Scientist: A tyrosine on one of the target's strands meets both the backbone and a side chain of our minibinder's second helix. The target is a DUF7738 domain-containing protein from Hafnia, possibly just one domain of it.

Target sequence: MRFELIPFVGLDSLPFGMLRQDVYSVLGEPNRIIKKHRNKLAQEVWYQVGIHLFFDGDFLDEINIFSSIGMSDEKNESSFVFSQYDIFCMPPHYIYSELCQLDGAPKKTVGITILLNLGMGLYGFDNHVLNGQDNRSFALYRKESMDDIIG

Starting binder: SKEEFEEEIRLVIKFAPNNPFAKYDMFQEAKEQGFGPGNPVFAELRERFKEIVEDDPEARALTPEETLKELQ

The predicted pose of the binder on its target:
């Protein structure tokens, strides 16, 4: 499948605020549902597309996408495109550098780089690796999630 | 810059809530910076990481055994 990333909206076919039942019409039923503890969103996982979705009640709230299927060494064959950037197919350092520059104010941590103006989180594009695997992932956030940091 | 590093931990907790790789990396770095269970921000990071490995068999399988023991 091919997905377009739209800052603060989500994916073109999976926008924030989408009902769970409508998500299932696009992706099919999830491979896994991870019941969340108090104060956490329910997570649902589609291995075929490397997509992890988080729901607030029945509504899509956050999107995380992994370069590997099921966090294995199998590559995610779906395409995730932002502007001219194919996030997992282009060189990781190029994607990292370009998106940080476009954002203009990246908040870099050891564990994740947060792109406040693009509503994105990036992991593993600057060579952070667990167990030698390609563990790149990115997150798409709603505007409201960014407002807490901007303050 | 202890306060600055605590803010980085808070960002990982908020923006990588179910990313085991991000939590593993931050957990290791926080220990290297001298953080321990007496620090409330580190304690929250540890608890959020423990929840991921308990809830997600794939995350557990990818986490080194010595780290799993530390989360017990």
């Amino acid at each position: 499948m091919r997905f377009e990333l739209i800052p603060f909206v989500g994916l073109d076919s999976l926008p924030f605020g989408m009902l769970r039942q409508d998500v299932y019409s696009v992706l099919g039923e999830p491979n896994r549902i991870i019941k969340k503890h108090r104060n956490k969103l329910a997570q649902e996982v589609w291995y075929q597309v490397g997509i992890h979705l988080f729901f607030d009640g029945d509504f899509l709230d956050e999107i995380n996408i992994f370069s590997s299927i099921g966090m294995s060494d199998e590559k995610n064959e779906s395409s995730f495109v932002f502007s001219q950037y194919d996030i997992f197919c282009m060189p990781p350092h190029y994607i990292y550098s370009e998106l940080c520059q476009l954002d203009g104010a990246p908040k870099k941590t050891v564990g994740i780089t947060i792109l406040l103006n693009l509503g994105m989180g990036l992991y593993g594009f600057d060579n952070h690796v667990l167990n030698g695997q390609d563990n790149r992932s990115f997150a798409l956030y709603r505007k409201e999630s960014m407002d807490d940091i901007i303050g | 810059s202890k306060e600055e590093f605590e803010e980085e931990i808070r960002l990982v907790i908020k923006f990588a809530p179910n990313n085991p790789f991000a939590k593993y990396d931050m957990f290791q770095e926080a220990k290297e910076q001298g953080f321990g269970p007496g620090n409330p921000v580190f304690a929250e990071l540890r608890e959020r990481f423990k929840e991921i490995v308990e809830d997600d068999p794939e995350a557990r399988a990818l986490t080194p055994e010595e780290t799993l023991k530390e989360l017990q």

Colleague: That is target Tyr123. The binder's first helix lies against target Thr109, Ile114 and Ile149, while its third and fourth reach the region around target Arg32. The structures are computed rather than measured, as is every verdict on whether a swap helps, harms or preserves binding.

Scientist: With the start as the working design, what do the binder swaps Lys14Arg, Glu29Thr and Glu58Asp do?

Colleague: Their predicted effect is strongly negative. Arg14 keeps the salt bridge to target Asp148, and Thr29 still touches target Val110. The shorter Asp58, however, loses target Tyr47, and neighboring binder residues let go of target Arg32 and Ile34.

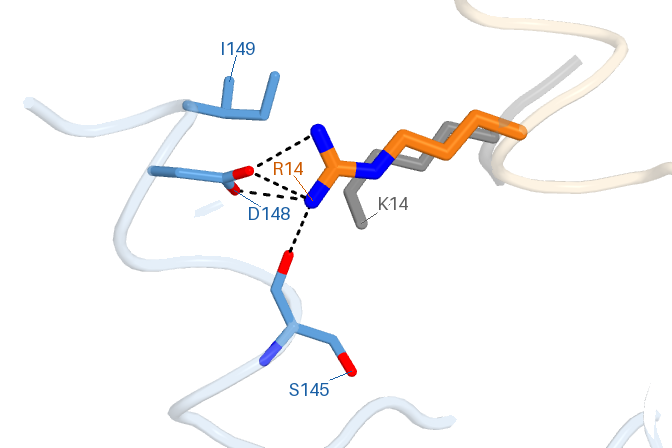
Lys14Arg beside target Ser145, Asp148 and Ile149, with the old side chain gray, the new one orange and target residues blue. Throughout, dashed lines are the polar contacts of just the one model drawn; the description keeps to bonds found in a majority of the models.

Scientist: What about Phe15Lys, Asn18Trp and Glu51Asn?

Colleague: Strongly negative in the prediction, with no reliable placement of the binder. Phe15 normally nestles among target Ile114, Tyr141, Met146 and Ile149. A charge probably suits that greasy patch poorly, though the swaps cannot be separated.

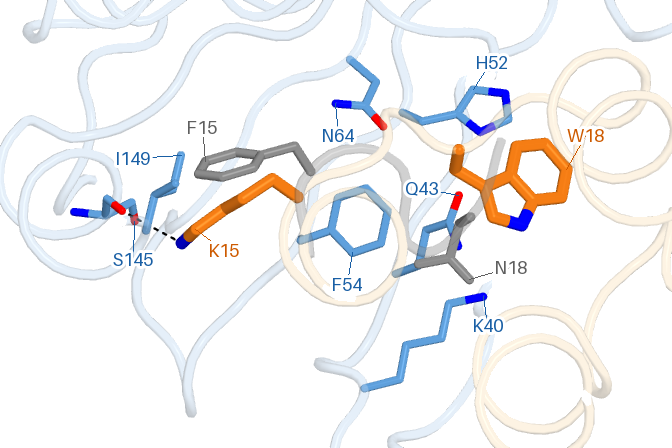
Phe15Lys and Asn18Trp, with target Phe54, Ser145 and Ile149.

Scientist: And Phe5Tyr with Glu29Pro?

Colleague: The predicted effect is very negative, and the complex is uncertain. Both original residues lie by target Val110, Phe5 only grazing it. Proline lacks a backbone amide hydrogen and may disrupt the second helix.

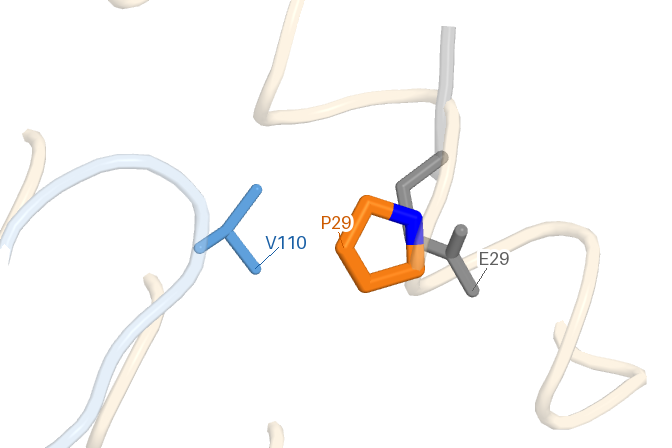
Glu29Pro next to target Val110.

Scientist: How do Glu8Asp, Pro20Ser and Glu29Leu fare?

Colleague: They have a large negative predicted effect, leaving no trustworthy arrangement. The original residues rest on target Thr109, Met71 and Val110, respectively. Aspartate shortens the reach and serine loosens the backbone, but either explanation is conjecture.

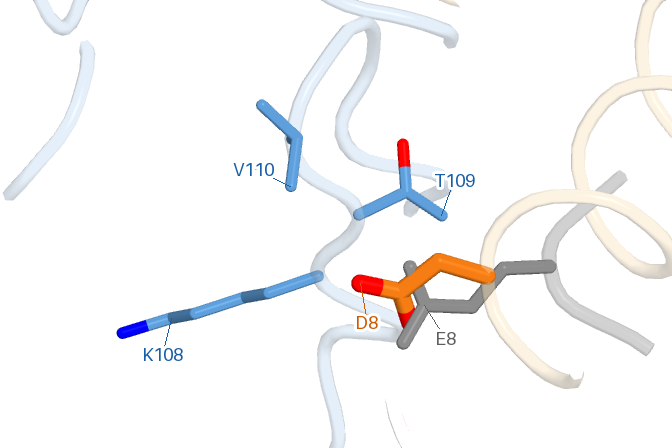
Glu8Asp near target Lys108, Thr109 and Val110.

Scientist: Suppose the design has Phe15Leu, Ala22Phe and Glu58Met.

Colleague: The predicted effect is negative. Leu15 keeps most of the hydrophobic packing, but the backbone hydrogen bond to target Tyr141 disappears. Phe22 adds contact with target Ile112, and Met58 trades its hydrogen bond with target Tyr47 for packing on Met71. Binder Lys14 also loses its salt bridge, so the added packing may not repay the polar losses.

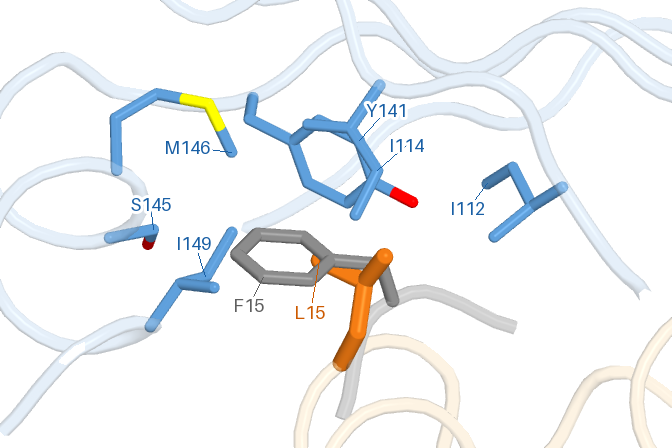
Phe15Leu among target Ile114, Tyr141, Met146 and Ile149.

Scientist: What happens with Glu8Gln, Asn19Val and Ala22Val?

Colleague: The prediction is sharply negative, without a dependable binding mode. Valine cannot reproduce Asn19's side-chain hydrogen bonding, and that residue bonds to target Ser137. A branched residue might also crowd target Gly111 and Tyr123, where Ala22 sits.

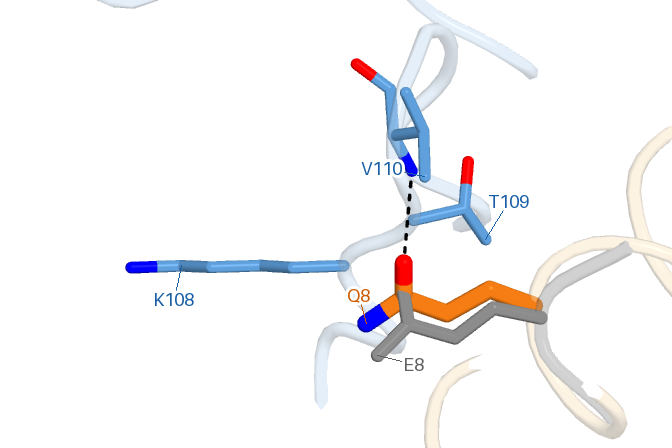
Glu8Gln alongside target Lys108, Thr109 and Val110.

Scientist: And Glu8Gln with Lys14His and Phe21Ala?

Colleague: Positive, by prediction, so this becomes the working design. Gln8 stays on target Thr109 and adds a hydrogen bond to the Val110 backbone, plausibly because an amide can donate where a carboxylate cannot. His14 exchanges the salt bridge for a bond to target Ser145's backbone. Ala21 gives up target Phe66, Met71, Leu130 and Asn135, touching only Tyr123. Evidently that ring is dispensable here, although no single swap can take the credit.

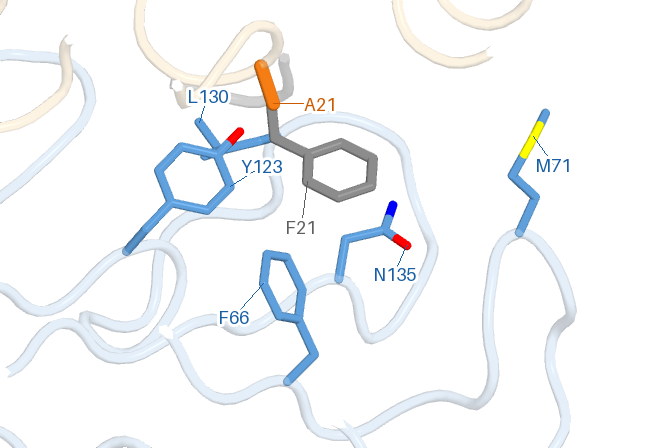
Phe21Ala, with target Phe66, Met71, Tyr123, Leu130 and Asn135.

Scientist: From there, what about Asn18Leu, Asp55Ser and Glu58Leu?

Colleague: A strongly negative effect is predicted. In the working design, Asp55 pairs with target Lys40, while Glu58 pairs with target Arg32 and hydrogen-bonds to Tyr47. These links vanish, along with binder Asp56's bridge to Arg32. Leu18 adds packing on target Gln43, but this basic region seems to favor acidic partners.

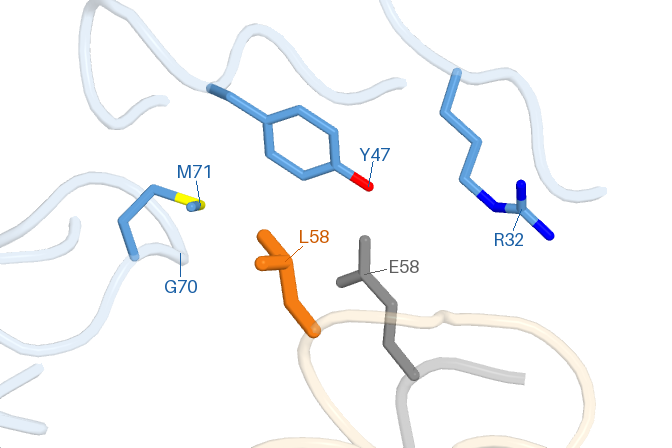
Glu58Leu near target Arg32, Tyr47, Gly70 and Met71.

Scientist: What do Ala21Gly and Glu58Asp give?

Colleague: A large negative predicted effect. Asp58 retains its bonds to target Arg32 and Tyr47, though it leaves Met71. Gly21 scarcely reaches target Tyr123, and glycine tends to destabilize helices, which may matter here.

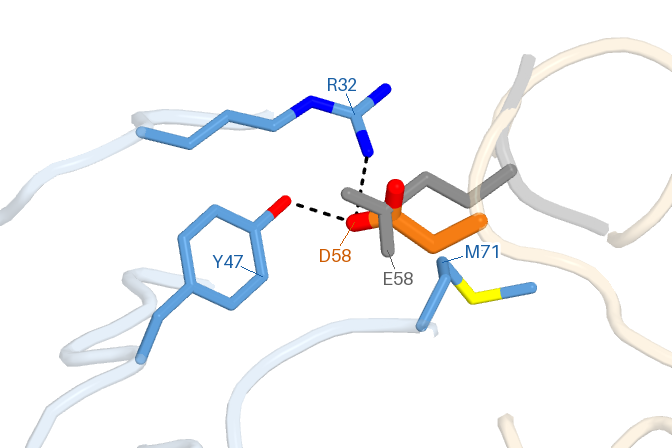
Glu58Asp beside target Arg32, Tyr47 and Met71.

Scientist: How about Ala16Gly, Glu51Ile and Glu58Lys?

Colleague: The computed effect is heavily negative, and the binder's position is unresolved. Ala16 only brushes target Ile112, and Glu51 rests on target Arg38. Lysine would put a positive charge where Glu58 pairs with target Arg32, a plausible source of repulsion.

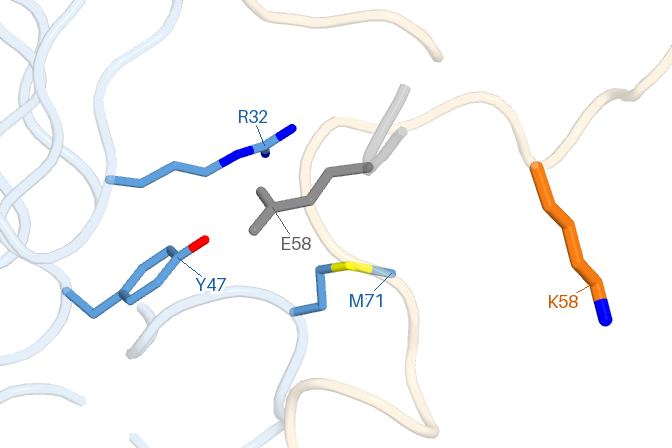
Glu58Lys overlaid on the earlier design's pose, with target Arg32, Tyr47 and Met71.

Scientist: Take Glu29Asp, Glu51Arg and Glu58Asp.

Colleague: For those, the predicted effect is very negative, with no credible complex. Arg51 would bring positive charge near target Arg38, and Asp29 offers less side chain to lay against target Val110. Neither explanation is isolated.

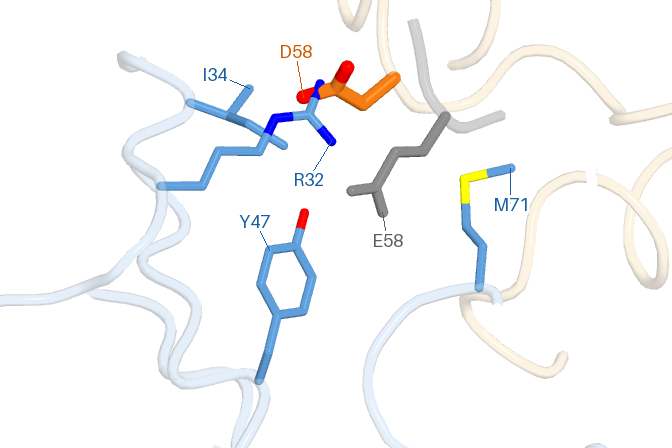
Glu58Asp superimposed on the earlier design's pose, with target Arg32, Ile34, Tyr47 and Met71.

Scientist: What of Leu11Glu, Met26Asn and Asp56Gly?

Colleague: Strongly negative again, and the prediction settles on no pose. Leu11 lies against target Lys107 and Thr109, Met26 against target Val110, and Asp56 pairs with target Arg32. Polar replacements probably spoil the packing, while glycine removes the charge.

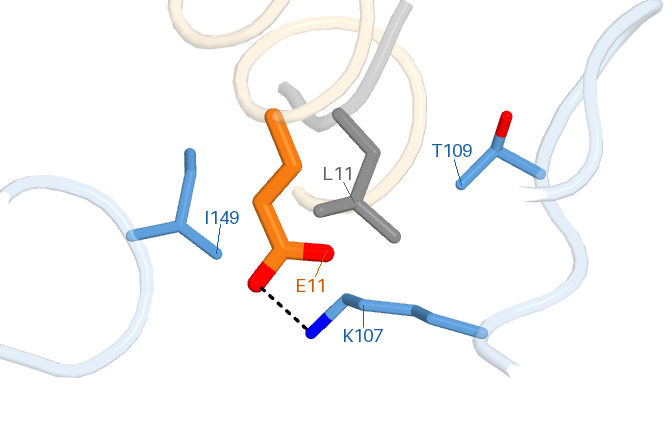
Leu11Glu near target Lys107, Thr109 and Ile149.

Scientist: And Phe15Glu, Glu29Asp and Glu51Lys?

Colleague: The predicted effect is deeply negative, and the docking is unreliable. Burying a carboxylate where Phe15 meets target Ile114, Leu116 and Met146 is likely costly. Lys51 could also be repelled by target Arg38.

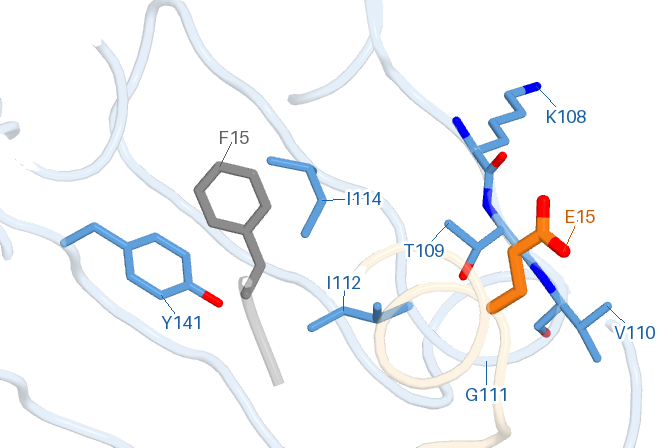
Phe15Glu placed on the earlier design's pose, with target Ile112, Ile114 and Tyr141.

Scientist: Does anything change with Glu51Gln, Asp55Glu and Ala61Gly?

Colleague: Yes, the effect is predicted to be strongly negative. Glu55 keeps the bridge to target Lys40 and gains a hydrogen bond to His37. But Gln51 leaves target Arg38, Gly61 barely reaches target Met71, and binder Glu58 loses its bond to target Tyr47. Lost charge or a looser fourth helix may outweigh the gain.

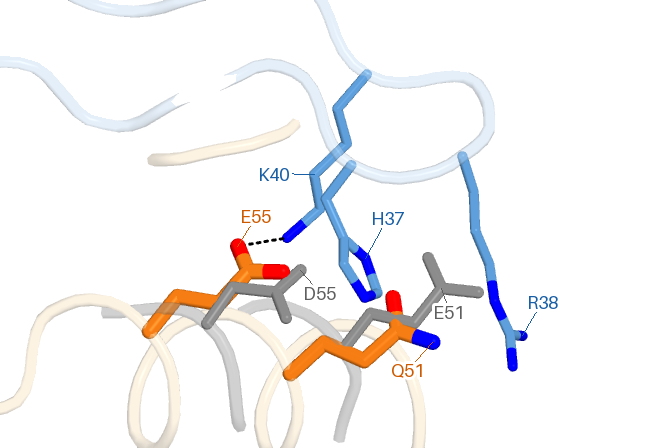
Asp55Glu and Glu51Gln beside target His37, Arg38 and Lys40.

Scientist: What about His14Lys, Glu29Ala and Thr63Ile?

Colleague: These have a positive predicted effect and carry forward into the working design. Lys14 restores the bridge to target Asp148 while keeping contact with Ile149. Ala29 still meets target Val110, suggesting that no charge is needed there, and Ile63 just grazes target Leu130. Elsewhere, binder Glu51 pairs with target Lys40, and binder Asn18 bonds to target Lys36. Their separate contributions are unknown.

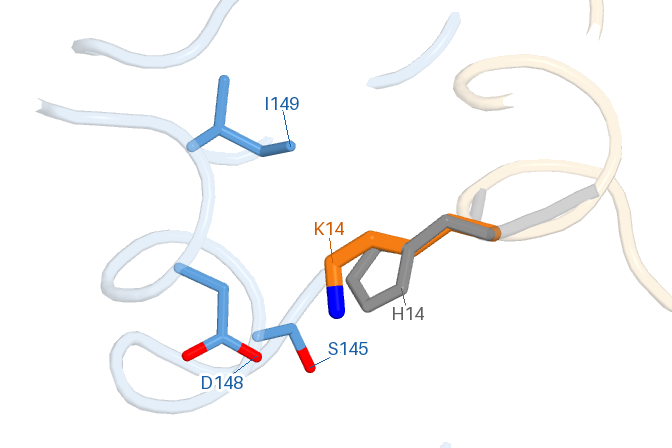
His14Lys with target Ser145, Asp148 and Ile149.

Scientist: On that design, how do Pro17Gly, Glu58Gln and Pro64Gln do?

Colleague: They come out negative in the prediction. Neutral Gln58 abandons target Arg32 and Tyr47 for the backbone of Gly70. Neither proline has much target contact, so any cost of replacing them may come from floppier loops.

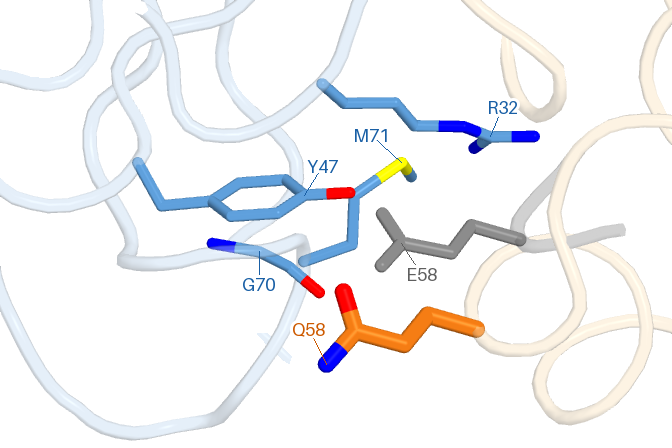
Glu58Gln among target Arg32, Tyr47, Gly70 and Met71.

Scientist: And Pro17Ala, Ala29Leu and Glu58Lys?

Colleague: Their computed effect is strongly negative. Ala17 reaches target Phe54, and Leu29 stays on target Val110. Lys58 lies against target Tyr47, but without that hydrogen bond or the Arg32 salt bridge, consistent with this position preferring an acid.

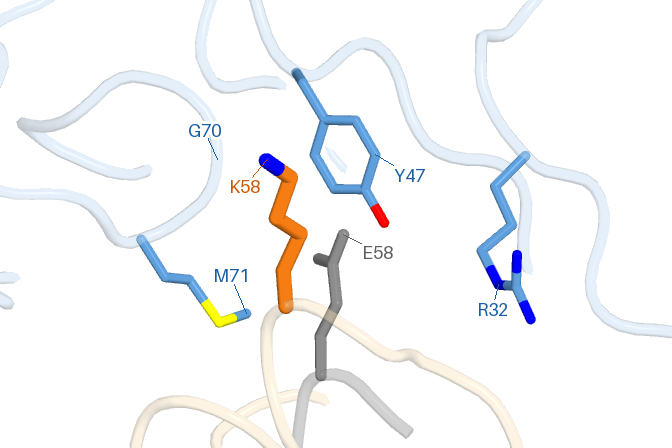
Glu58Lys near target Arg32, Tyr47, Gly70 and Met71.

Scientist: What follows from Val12Ala, Asp25Glu and Glu51Lys?

Colleague: A large negative effect, as predicted binding goes. Ala12 moves from target Thr109 to Ile112. The longer Glu25 keeps the hydrogen bond to target Tyr123 but loses His128. Lys51 no longer holds target His37 or Lys40, as might be expected when like charges meet.

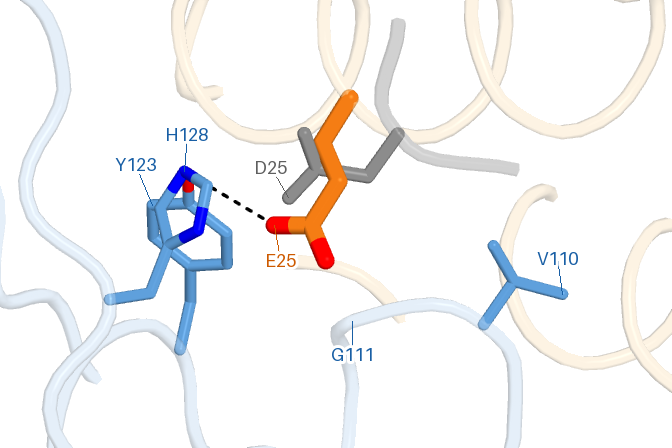
Asp25Glu, with target Val110, Gly111, Tyr123 and His128.

Scientist: And Asp55Glu together with Glu58Asp?

Colleague: The predicted effect is positive, and both are kept. Glu55 preserves Asp55's hydrogen bonds to target His37 and adds a salt bridge to Lys36, perhaps through its longer reach. Asp58 sheds some packing but holds its bonds to target Arg32 and Tyr47, while binder Pro57 settles against Arg32. Both swaps appear in poorer designs too, so their value seems to depend on the surrounding residues.

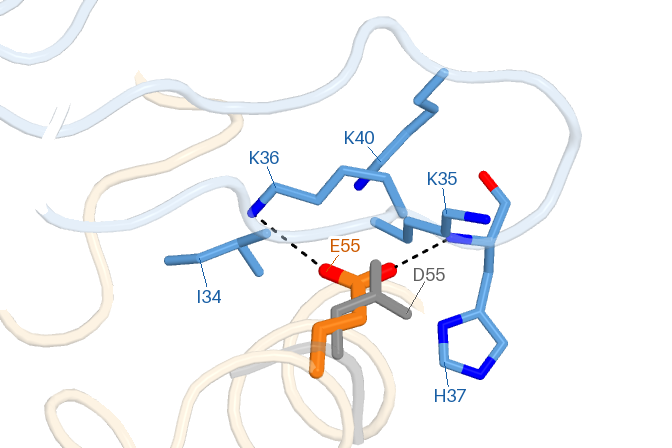
Asp55Glu beside target Lys36, His37 and Lys40.

Scientist: Which design is best overall?

Colleague: That one, with a confidently modelled interface and a large positive predicted effect relative to the start. It carries Glu8Gln, Phe21Ala, Glu29Ala, Asp55Glu, Glu58Asp and Thr63Ile.

Final binder: SKEEFEEQIRLVIKFAPNNPAAKYDMFQAAKEQGFGPGNPVFAELRERFKEIVEEDPDARALIPEETLKELQ

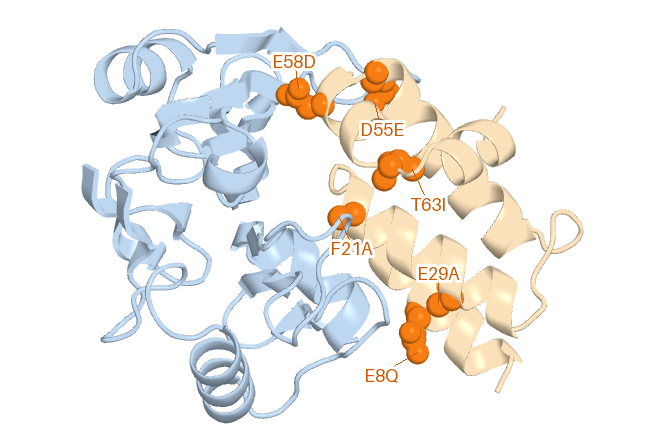
The final complex, with the target pale blue, the binder pale orange and side chains that differ from the start as orange spheres.

Scientist: So what does this target want from a binder?

Colleague: The predictions favor a hydrophobic anchor flanked by matched polar groups, though grouped swaps make each preference an inference. Binder Phe15 fills the patch around target Ile114, Tyr141 and Met146, with Leu11 alongside. Gln8 bonds to target Val110's backbone, Lys14 pairs with target Asp148, and Asn18 and Asn19 bond to target Lys36 and Ser137, respectively.

Against target Tyr123, alanines suffice at binder positions 21 and 22, with Asp25 supplying a hydrogen bond. Target Val110 takes nonpolar contact from binder Met26 and Ala29. The basic region around target Arg32, Lys36 and Lys40 favors acids at binder positions 51, 55, 56 and 58.

The predictions argue against neutralizing or reversing those acids, putting charge at position 15, or introducing glycine or proline within the contacting helices.